Designing a minibinder for a Bacillaceae BMC domain-containing protein

How does a binder cover a patch of hydrocarbon when charged side chains and exposed backbone lie right beside it? That is the problem posed by this site on a BMC domain-containing protein from Bacillaceae. Nonpolar groups favor being shielded from water, while polar groups that lose their water generally need a new partner. All structures and binding effects described here are computed, and none has been measured.

The target sequence is: MRKTVGMIETIGIATAIEATDRMLKTADVKLFQVNKTDPALITTYIAGDVTAVYAAIEVGKQTAEQTGALVAYSVISAADGQTLERLIVE

The starting binder, 91 residues long, is: SNFDFSNNEARNLFDLLKQAAKILSEEGGPDVEQIRNIYRKLFERIFELVGAEEAQLFADDLLEELAEDPEIDEAVIDFYREVFEEVKREQ

Co-folded model of the target and the binder:
């Protein structure tokens, strides 16, 4: 089964929660993980069909940009179980 | 667990709240009042998605899972409980 994974990285937990909530509300995607990746950086991973992930990431990106807290975003279109397992671990 | 997790958006919110609690517990006491409005919107959303009876089950299951995790700061659990009860009173 082919899955698309989206990632958004933000400064601070408040923006991360708000962006993640907006992403989950806007598109049919599933939350995989929310990680602290540096002292102040939070990374959120979502998954779903490619169209849903791109729509969600656009909303998450816009939400984080409004507070100046967007650091990065990425979409991995052909992720499979191996790639997803690596992202979930710790 | 009494809450019915068949609603995908509600399941996603449950996962978000649980993972955020872990991060909040790691930051050494962030000012939770700065994120209070965000949490109010999240809990209001649960009431909208599943109704008052199921929202209570959602909160009960969430708080129980957080209480069982030794990595979760009790202050974060108290904050979640306080915000949920505040939203509940407004319903």
């Amino acid at each position: 089964m082919r899955k698309t994974v989206g990632m958004i990285e933000t400064i601070g937990i408040a923006t991360a929660i708000e962006a993640t909530d907006r992403m989950l509300k806007t598109a049919d995607v599933k939350l995989f993980q929310v990680n602290k990746t540096d002292p102040a950086l939070i990374t959120t991973y979502i998954a779903g069909d490619v169209t849903a992930v791109y729509a969600a990431i656009e909303v998450g990106k816009q939400t984080a940009e409004q507070t100046g807290a967007l650091v990065a975003y990425s979409v991995i279109s052909a992720a499979d179980g191996q790639t997803l397992e690596r992202l979930i671990v710790e | 667990s009494n809450f019915d997790f068949s609603n995908n958006e509600a399941r996603n919110l449950f996962d978000l709240l649980k993972q955020a609690a872990k991060i909040l517990s790691e930051e050494g006491g962030p000012d939770v009042e700065q994120i209070r409005n965000i949490y109010r919107k999240l809990f209001e959303r649960i009431f909208e998605l599943v109704g008052a009876e199921e929202a209570q089950l959602f909160a009960d299951d969430l708080l129980e899972e957080l209480a069982e995790d030794p990595e979760i700061d009790e202050a974060v659990i108290d904050f979640y409980r306080e915000v949920f009860e505040e939203v509940k009173r407004e319903q």

The binder lays two helices across the site. They meet a target helix carrying nonpolar Ile13, Ala14, Ile17 and Leu24 among charged Glu18, Asp21 and Lys25. The binder's first helix also runs beside a target strand that extends from Lys30 to Lys36. Each mutant is made from the template, meaning the best design so far, and every edit is to the binder.

What happens when P30Y/I38L changes a loop and the second helix together? The pair is computed to be favorable, and this mutant becomes the template. Binder Leu38 keeps the contacts that isoleucine makes with target Ala14 and Ile17 and also reaches Glu18. In the binder's loop, Tyr30 grazes target Ile13, whereas proline has no lasting contact. Both edits may extend the cover over the target helix, so neither can be credited alone.

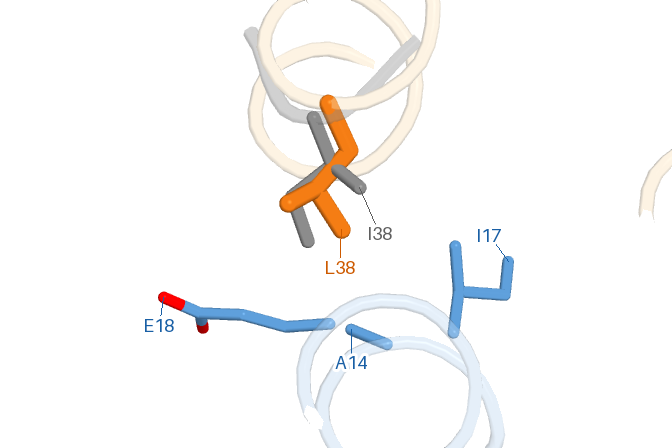
The I38L edit is shown with the old side chain in gray, the new one in orange, and target Ala14, Ile17 and Glu18 in blue. These views use one predicted model apiece and draw its polar contacts as dashes; the text counts only contacts that most of the models share.

Does moving a side-chain branch with L42I make a difference? The predicted effect is positive, and the edit joins P30Y/I38L in the template. Both leucine and isoleucine rest against target Asp21, while binder Arg45 loses its salt bridge to that aspartate in the mutant. A subtly better fit is possible, but the contacts do not explain the gain.

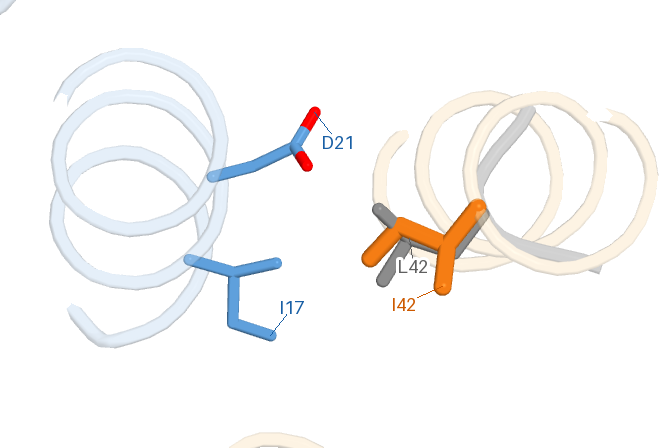
The L42I edit is shown beside target Ile17 and Asp21.

What follows when N12D turns an amide in the first helix into an acid? This is predicted to be severely damaging, and the template stays as it is. Binder Asn12 lies against target Leu24 and hydrogen-bonds to the backbone of target Val29 and Leu31. Aspartate keeps the Leu24 contact but loses both bonds. It has nearly the same shape, so the likely trouble is chemical: its side chain cannot donate a hydrogen bond, and its charge is costly to remove from water.

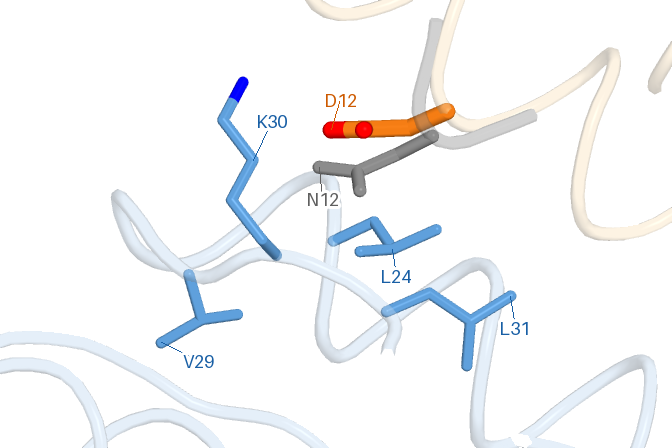
The N12D edit appears with target Leu24, Val29, Lys30 and Leu31.

How does the second helix take I46V, which removes one carbon? The edit is predicted to be tolerated, with too little change to replace the template. Neither side chain has a persistent contact with the target, which probably explains why the trim goes unnoticed.

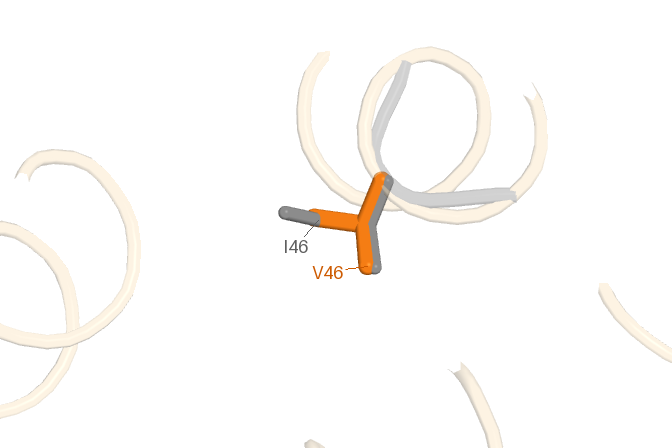
The I46V edit is shown with no target residue near enough to be drawn.

Does the length of an acid matter in E26D? Predicted binding is essentially unchanged, so the template keeps glutamate. Binder Glu26 forms a salt bridge with target Lys36, and the shorter aspartate forms it too. The long, flexible lysine can presumably adjust to either partner.

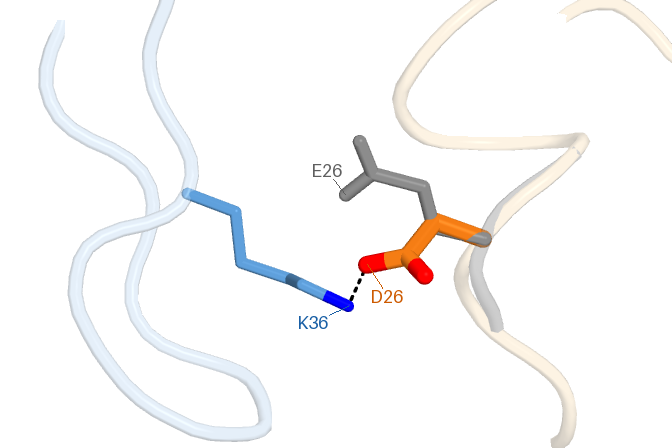
The E26D edit is drawn next to target Lys36.

What does I35K do by adding a positive charge to the second helix? It is computed to be strongly unfavorable and is set aside. Binder Ile35 sits against target Ala14, but the lysine mutant cannot be placed reliably on the target, so its contacts are unknown. A plausible reason for the loss is that the alanine's methyl group offers nothing to compensate a charge taken out of water.

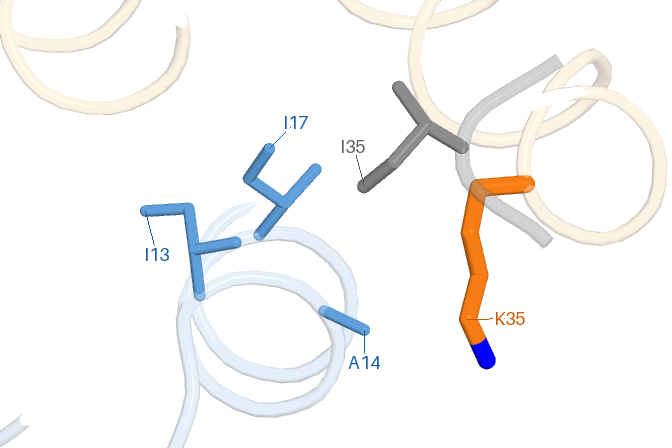
The I35K edit is shown with target Ile13, Ala14 and Ile17.

How does N12T/R45D fare, with one edit in each helix? It is expected to hurt badly, and neither edit is kept. Binder Thr12 still touches target Leu24 but lacks asparagine's bonds to the Val29 and Leu31 backbone. Binder Asp45 replaces arginine's repulsion from target Lys25 with a salt bridge, yet it now lies near the like charge of target Asp21. The lost hydrogen bonds are a reasonable suspect, given N12D, although the two effects cannot be separated here.

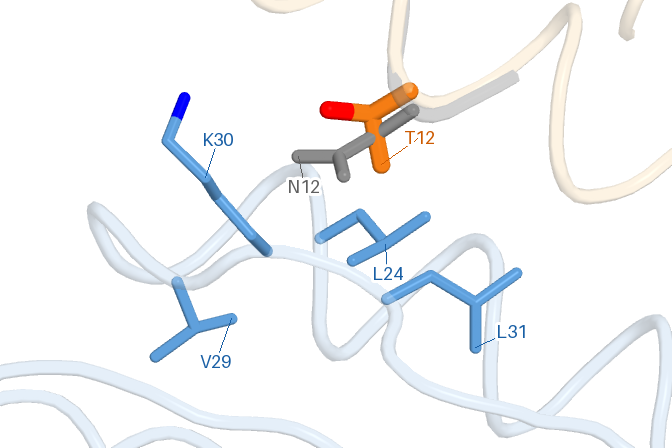
The N12T edit is drawn among target Leu24, Val29, Lys30 and Leu31.

What comes of replacing two leucines in L24E/L38M? The predicted effect is sharply negative, and the template keeps both leucines. Binder Leu24 covers target Ile13, while binder Leu38 spans target Ala14, Ile17 and Glu18. The mutant has no trustworthy bound arrangement to compare with these. An acid facing isoleucine is a poor chemical match, but methionine may contribute to the loss as well.

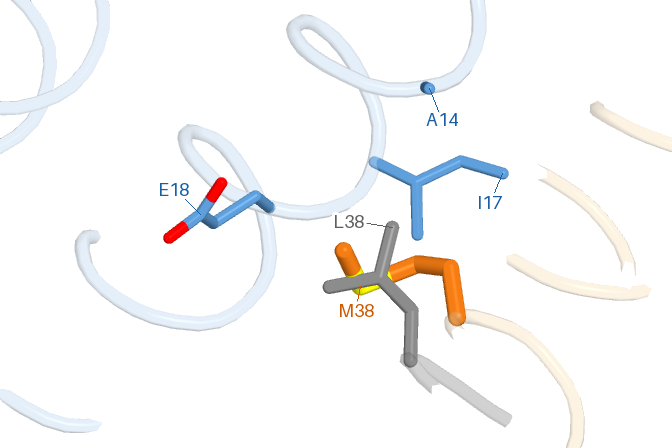
The L38M edit appears beside target Ala14, Ile17 and Glu18.

What if N12Y puts an aromatic ring beside the target strand? This is predicted to be highly damaging and is not carried forward. Asparagine's backbone bonds to target Val29 and Leu31 belong to a well-defined complex, whereas the tyrosine mutant's position is uncertain. Tyrosine can donate a hydrogen bond, but its hydroxyl lies beyond a bulky ring, probably too far out to serve the same role.

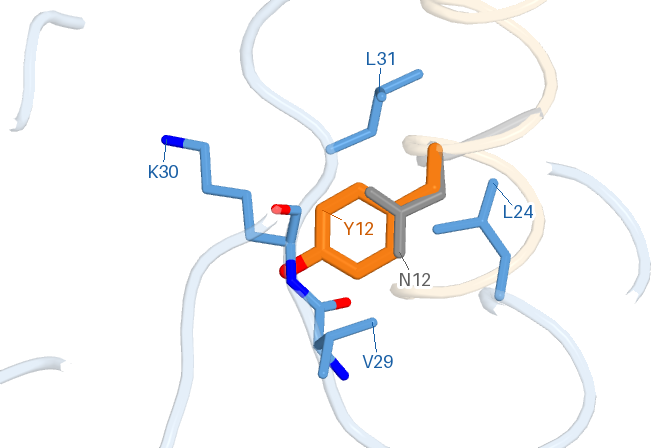
The N12Y mutant is laid onto the template's pose, with target Leu24, Val29, Lys30 and Leu31 drawn.

How does the binder respond to the added nonpolar surface of E27V/Y39W? The pair is computed to be very unfavorable, leaving the template unchanged. Binder Val27 touches target Lys36 but cannot form glutamate's salt bridge, and binder Trp39 meets target Ile17 as tyrosine does. Elsewhere, binder Leu16 loses contact with target Asp21, and binder Gln19 no longer packs against target Val34. The missing charge pair could be responsible, as could a shift forced by the larger ring.

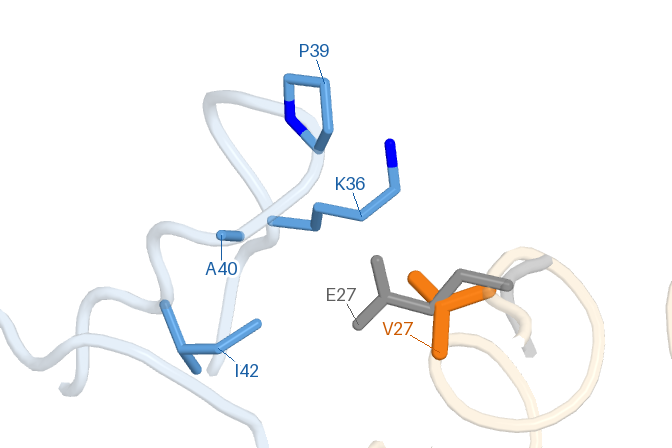
The E27V edit is shown with target Lys36, Pro39, Ala40 and Ile42.

What is the result of combining a small hydroxyl and a new acid in N12S/Q34E? The combination is predicted to be tolerated, without a gain that would change the template. Binder Ser12 keeps the contact with target Leu24 and the backbone bond to Leu31, though not the bond to Val29. Binder Glu34 touches target Ala14 just as glutamine does. Binder Glu9 and Leu13 settle against target Leu24, while binder Leu16 parts from target Asp21 and binder Arg45 from target Lys25. The surviving backbone bond and the new packing may together offset what is lost.

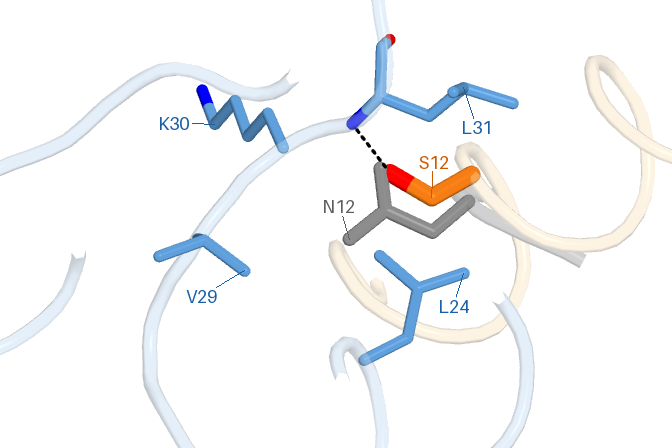
The N12S edit appears with target Leu24, Val29, Lys30 and Leu31.

What does shortening two side chains with E9A/L38V do? It is expected to hurt, and the edits are dropped. Binder Ala9 gives up glutamate's faint contacts with target Leu24 and Lys25. Binder Val38 still meets target Ile17 and Glu18 but no longer reaches Ala14. Binder Arg45 regains its salt bridge with target Asp21 and moves clear of Lys25, yet this does not rescue the mutant. Thinner packing is a likely cause, with neither edit isolated.

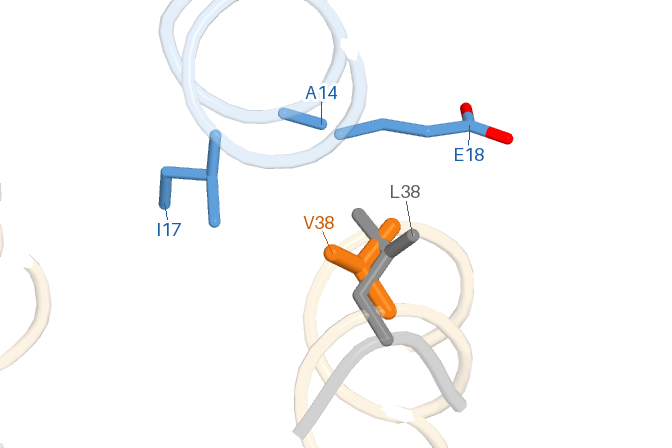
The L38V edit is drawn against target Ala14, Ile17 and Glu18.

What happens when Q19L swaps an amide for a hydrocarbon? The predicted effect is strongly negative, so glutamine stays. Binder Gln19 lies along target Gln33 and Val34 and hydrogen-bonds to the Val34 backbone. Leucine retains the packing and adds target Leu31, but cannot make the bond. It may cover a polar backbone group while leaving it without a partner, a cost that extra packing need not repay.

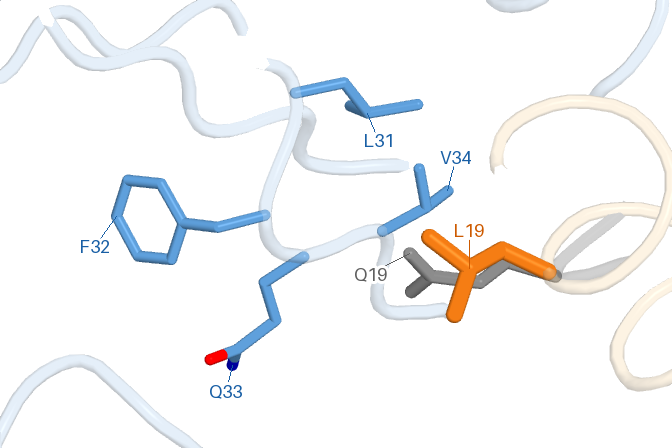
The Q19L edit is shown along target Leu31, Phe32, Gln33 and Val34.

And what if both strand-facing amides give way to smaller polar residues in N12S/Q19N? The computed effect is about neutral, and the template is retained. Binder Ser12 again bonds to the target Leu31 backbone, while binder Asn19 touches target Val34 without a hydrogen bond. The first helix also rearranges its packing: Glu9 and Leu13 gain target Leu24, Leu16 trades target Asp21 and Leu31 for Ile17, and Ile23 leaves target Val34. The bond to Val34 thus seems dispensable in this setting, perhaps because a short polar side chain, unlike leucine, lets water reach the backbone.

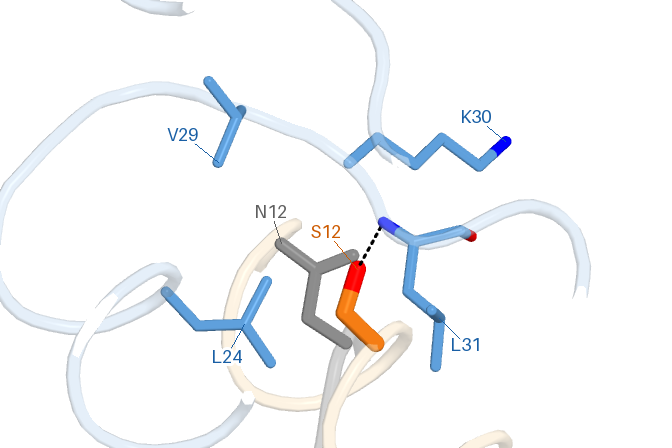
The N12S edit of this pair is drawn with target Leu24, Val29, Lys30 and Leu31.

How does aspartate behave alongside a flexible nonpolar residue in N12D/I35M? The pair is predicted to be severely damaging and is not adopted. Binder Asp12 again lacks the backbone bonds to target Val29 and Leu31. Binder Met35 maintains the contact with target Ala14, although binder Tyr30 slips off target Ile13 and binder Leu16 off target Asp21. Since N12D alone carries a large predicted penalty, this mutant says little about methionine.

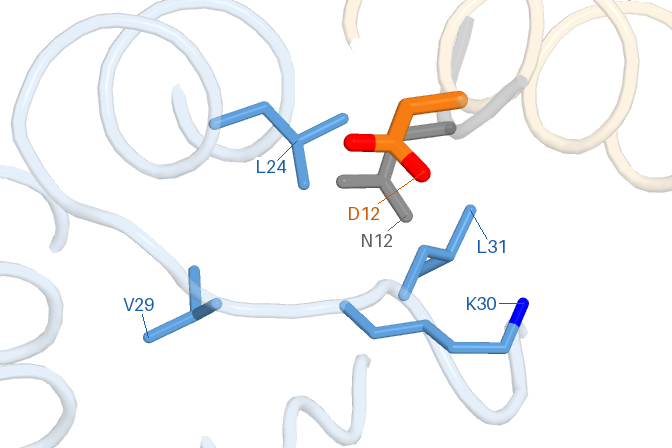
The N12D edit of this pair is shown near target Leu24, Val29, Lys30 and Leu31.

What follows from removing a charge with E26A? Predicted binding hardly moves, and the template stands. Alanine loses the salt bridge to target Lys36 and makes no steady contact in its place. Exposed salt bridges often contribute little because water competes for both partners, and the neighboring binder Glu27 also pairs with this lysine.

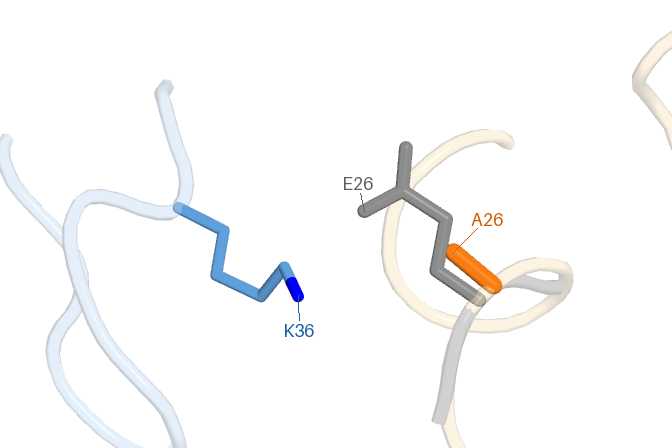
The E26A edit appears beside target Lys36.

What does L38M do on its own? It is computed to be markedly unfavorable, so leucine remains. Methionine touches target Ile17 and Glu18 but, like valine, misses Ala14. Binder Leu16 also loses target Asp21, and one repulsion replaces another as binder Arg11 approaches target Lys30 and binder Arg45 leaves target Lys25. Being nonpolar is apparently not enough here, and leucine's branched shape probably fits the target helix more closely.

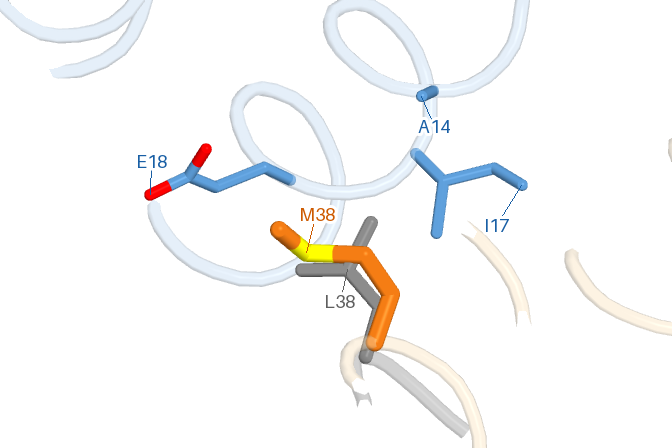
The lone L38M edit is shown with target Ala14, Ile17 and Glu18.

How does a new positive charge from N8K affect the first helix's interaction with the target? It is predicted to be tolerated but brings no clear advantage, and it is not kept. The hydrogen bond from binder Asn8 to target Asp28 becomes a salt bridge. At this loop on the rim of the site, the added attraction may be balanced by the cost of restraining a flexible, hydrated lysine.

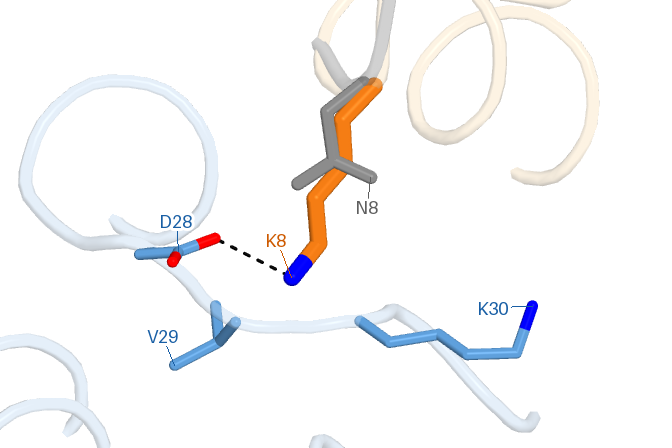
The N8K edit is drawn with target Asp28, Val29 and Lys30.

What happens when L38R places a long, basic side chain in the second helix? It is expected to hurt greatly, and the template is unchanged. Arginine touches target Ala14 and Glu18, hydrogen-bonds to the Ala14 backbone and forms a salt bridge with Glu18, but it loses leucine's contact with target Ile17. Binder Gln34 also leaves target Ala14, and binder Leu16 leaves target Asp21. The new polar bonds seem unable to pay for disturbed packing and a partly buried charge.

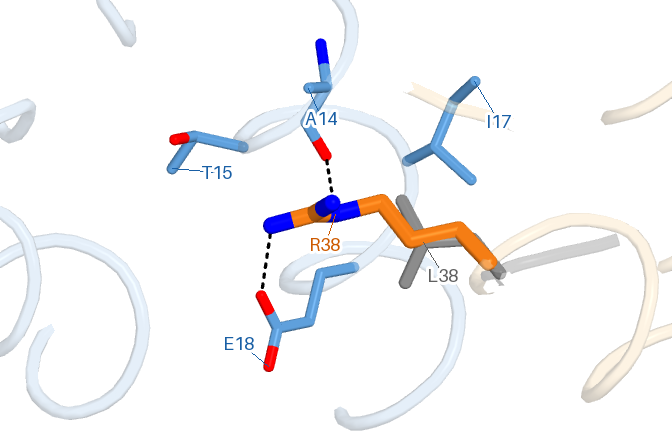
The L38R edit appears among target Ala14, Thr15, Ile17 and Glu18.

The best design overall is P30Y/I38L/L42I. Together these edits are predicted to be highly advantageous relative to the start, and the interface is modelled with confidence.

Its sequence is: SNFDFSNNEARNLFDLLKQAAKILSEEGGYDVEQIRNLYRKIFERIFELVGAEEAQLFADDLLEELAEDPEIDEAVIDFYREVFEEVKREQ

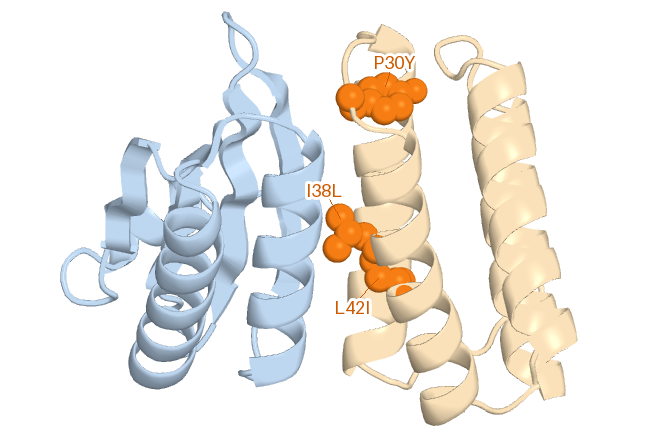
The whole final complex is shown with the target in pale blue, the binder in pale orange, and the side chains that differ from the start as orange spheres.

What, then, does this target want from a binder? Over the target helix, the predictions favor closely fitted nonpolar side chains. Binder Leu38 spans target Ala14, Ile17 and Glu18, with binder Ile35 on Ala14 and binder Ile42, preferred to leucine, on target Asp21. Binder Leu16, Ala20, Ile23, Leu24, Tyr30 and Tyr39 complete the modelled cover, although none is tested alone.

Along the target strand, the predictions favor polar side chains. Binder position 12 does best with a compact residue that bonds to the backbone: asparagine, or serine in the pairs tried. Binder position 19 suits glutamine, and accepts asparagine alongside Ser12. The rim is more permissive, with binder positions 8 and 26 gaining or losing a salt bridge to little predicted effect.

The predictions argue against aspartate, tyrosine and probably threonine at binder position 12, leucine at 19, lysine at 35, and methionine or arginine at 38. They favor preserving the nonpolar fit and the hydrogen bonding to the target backbone over adding a salt bridge at the expense of either.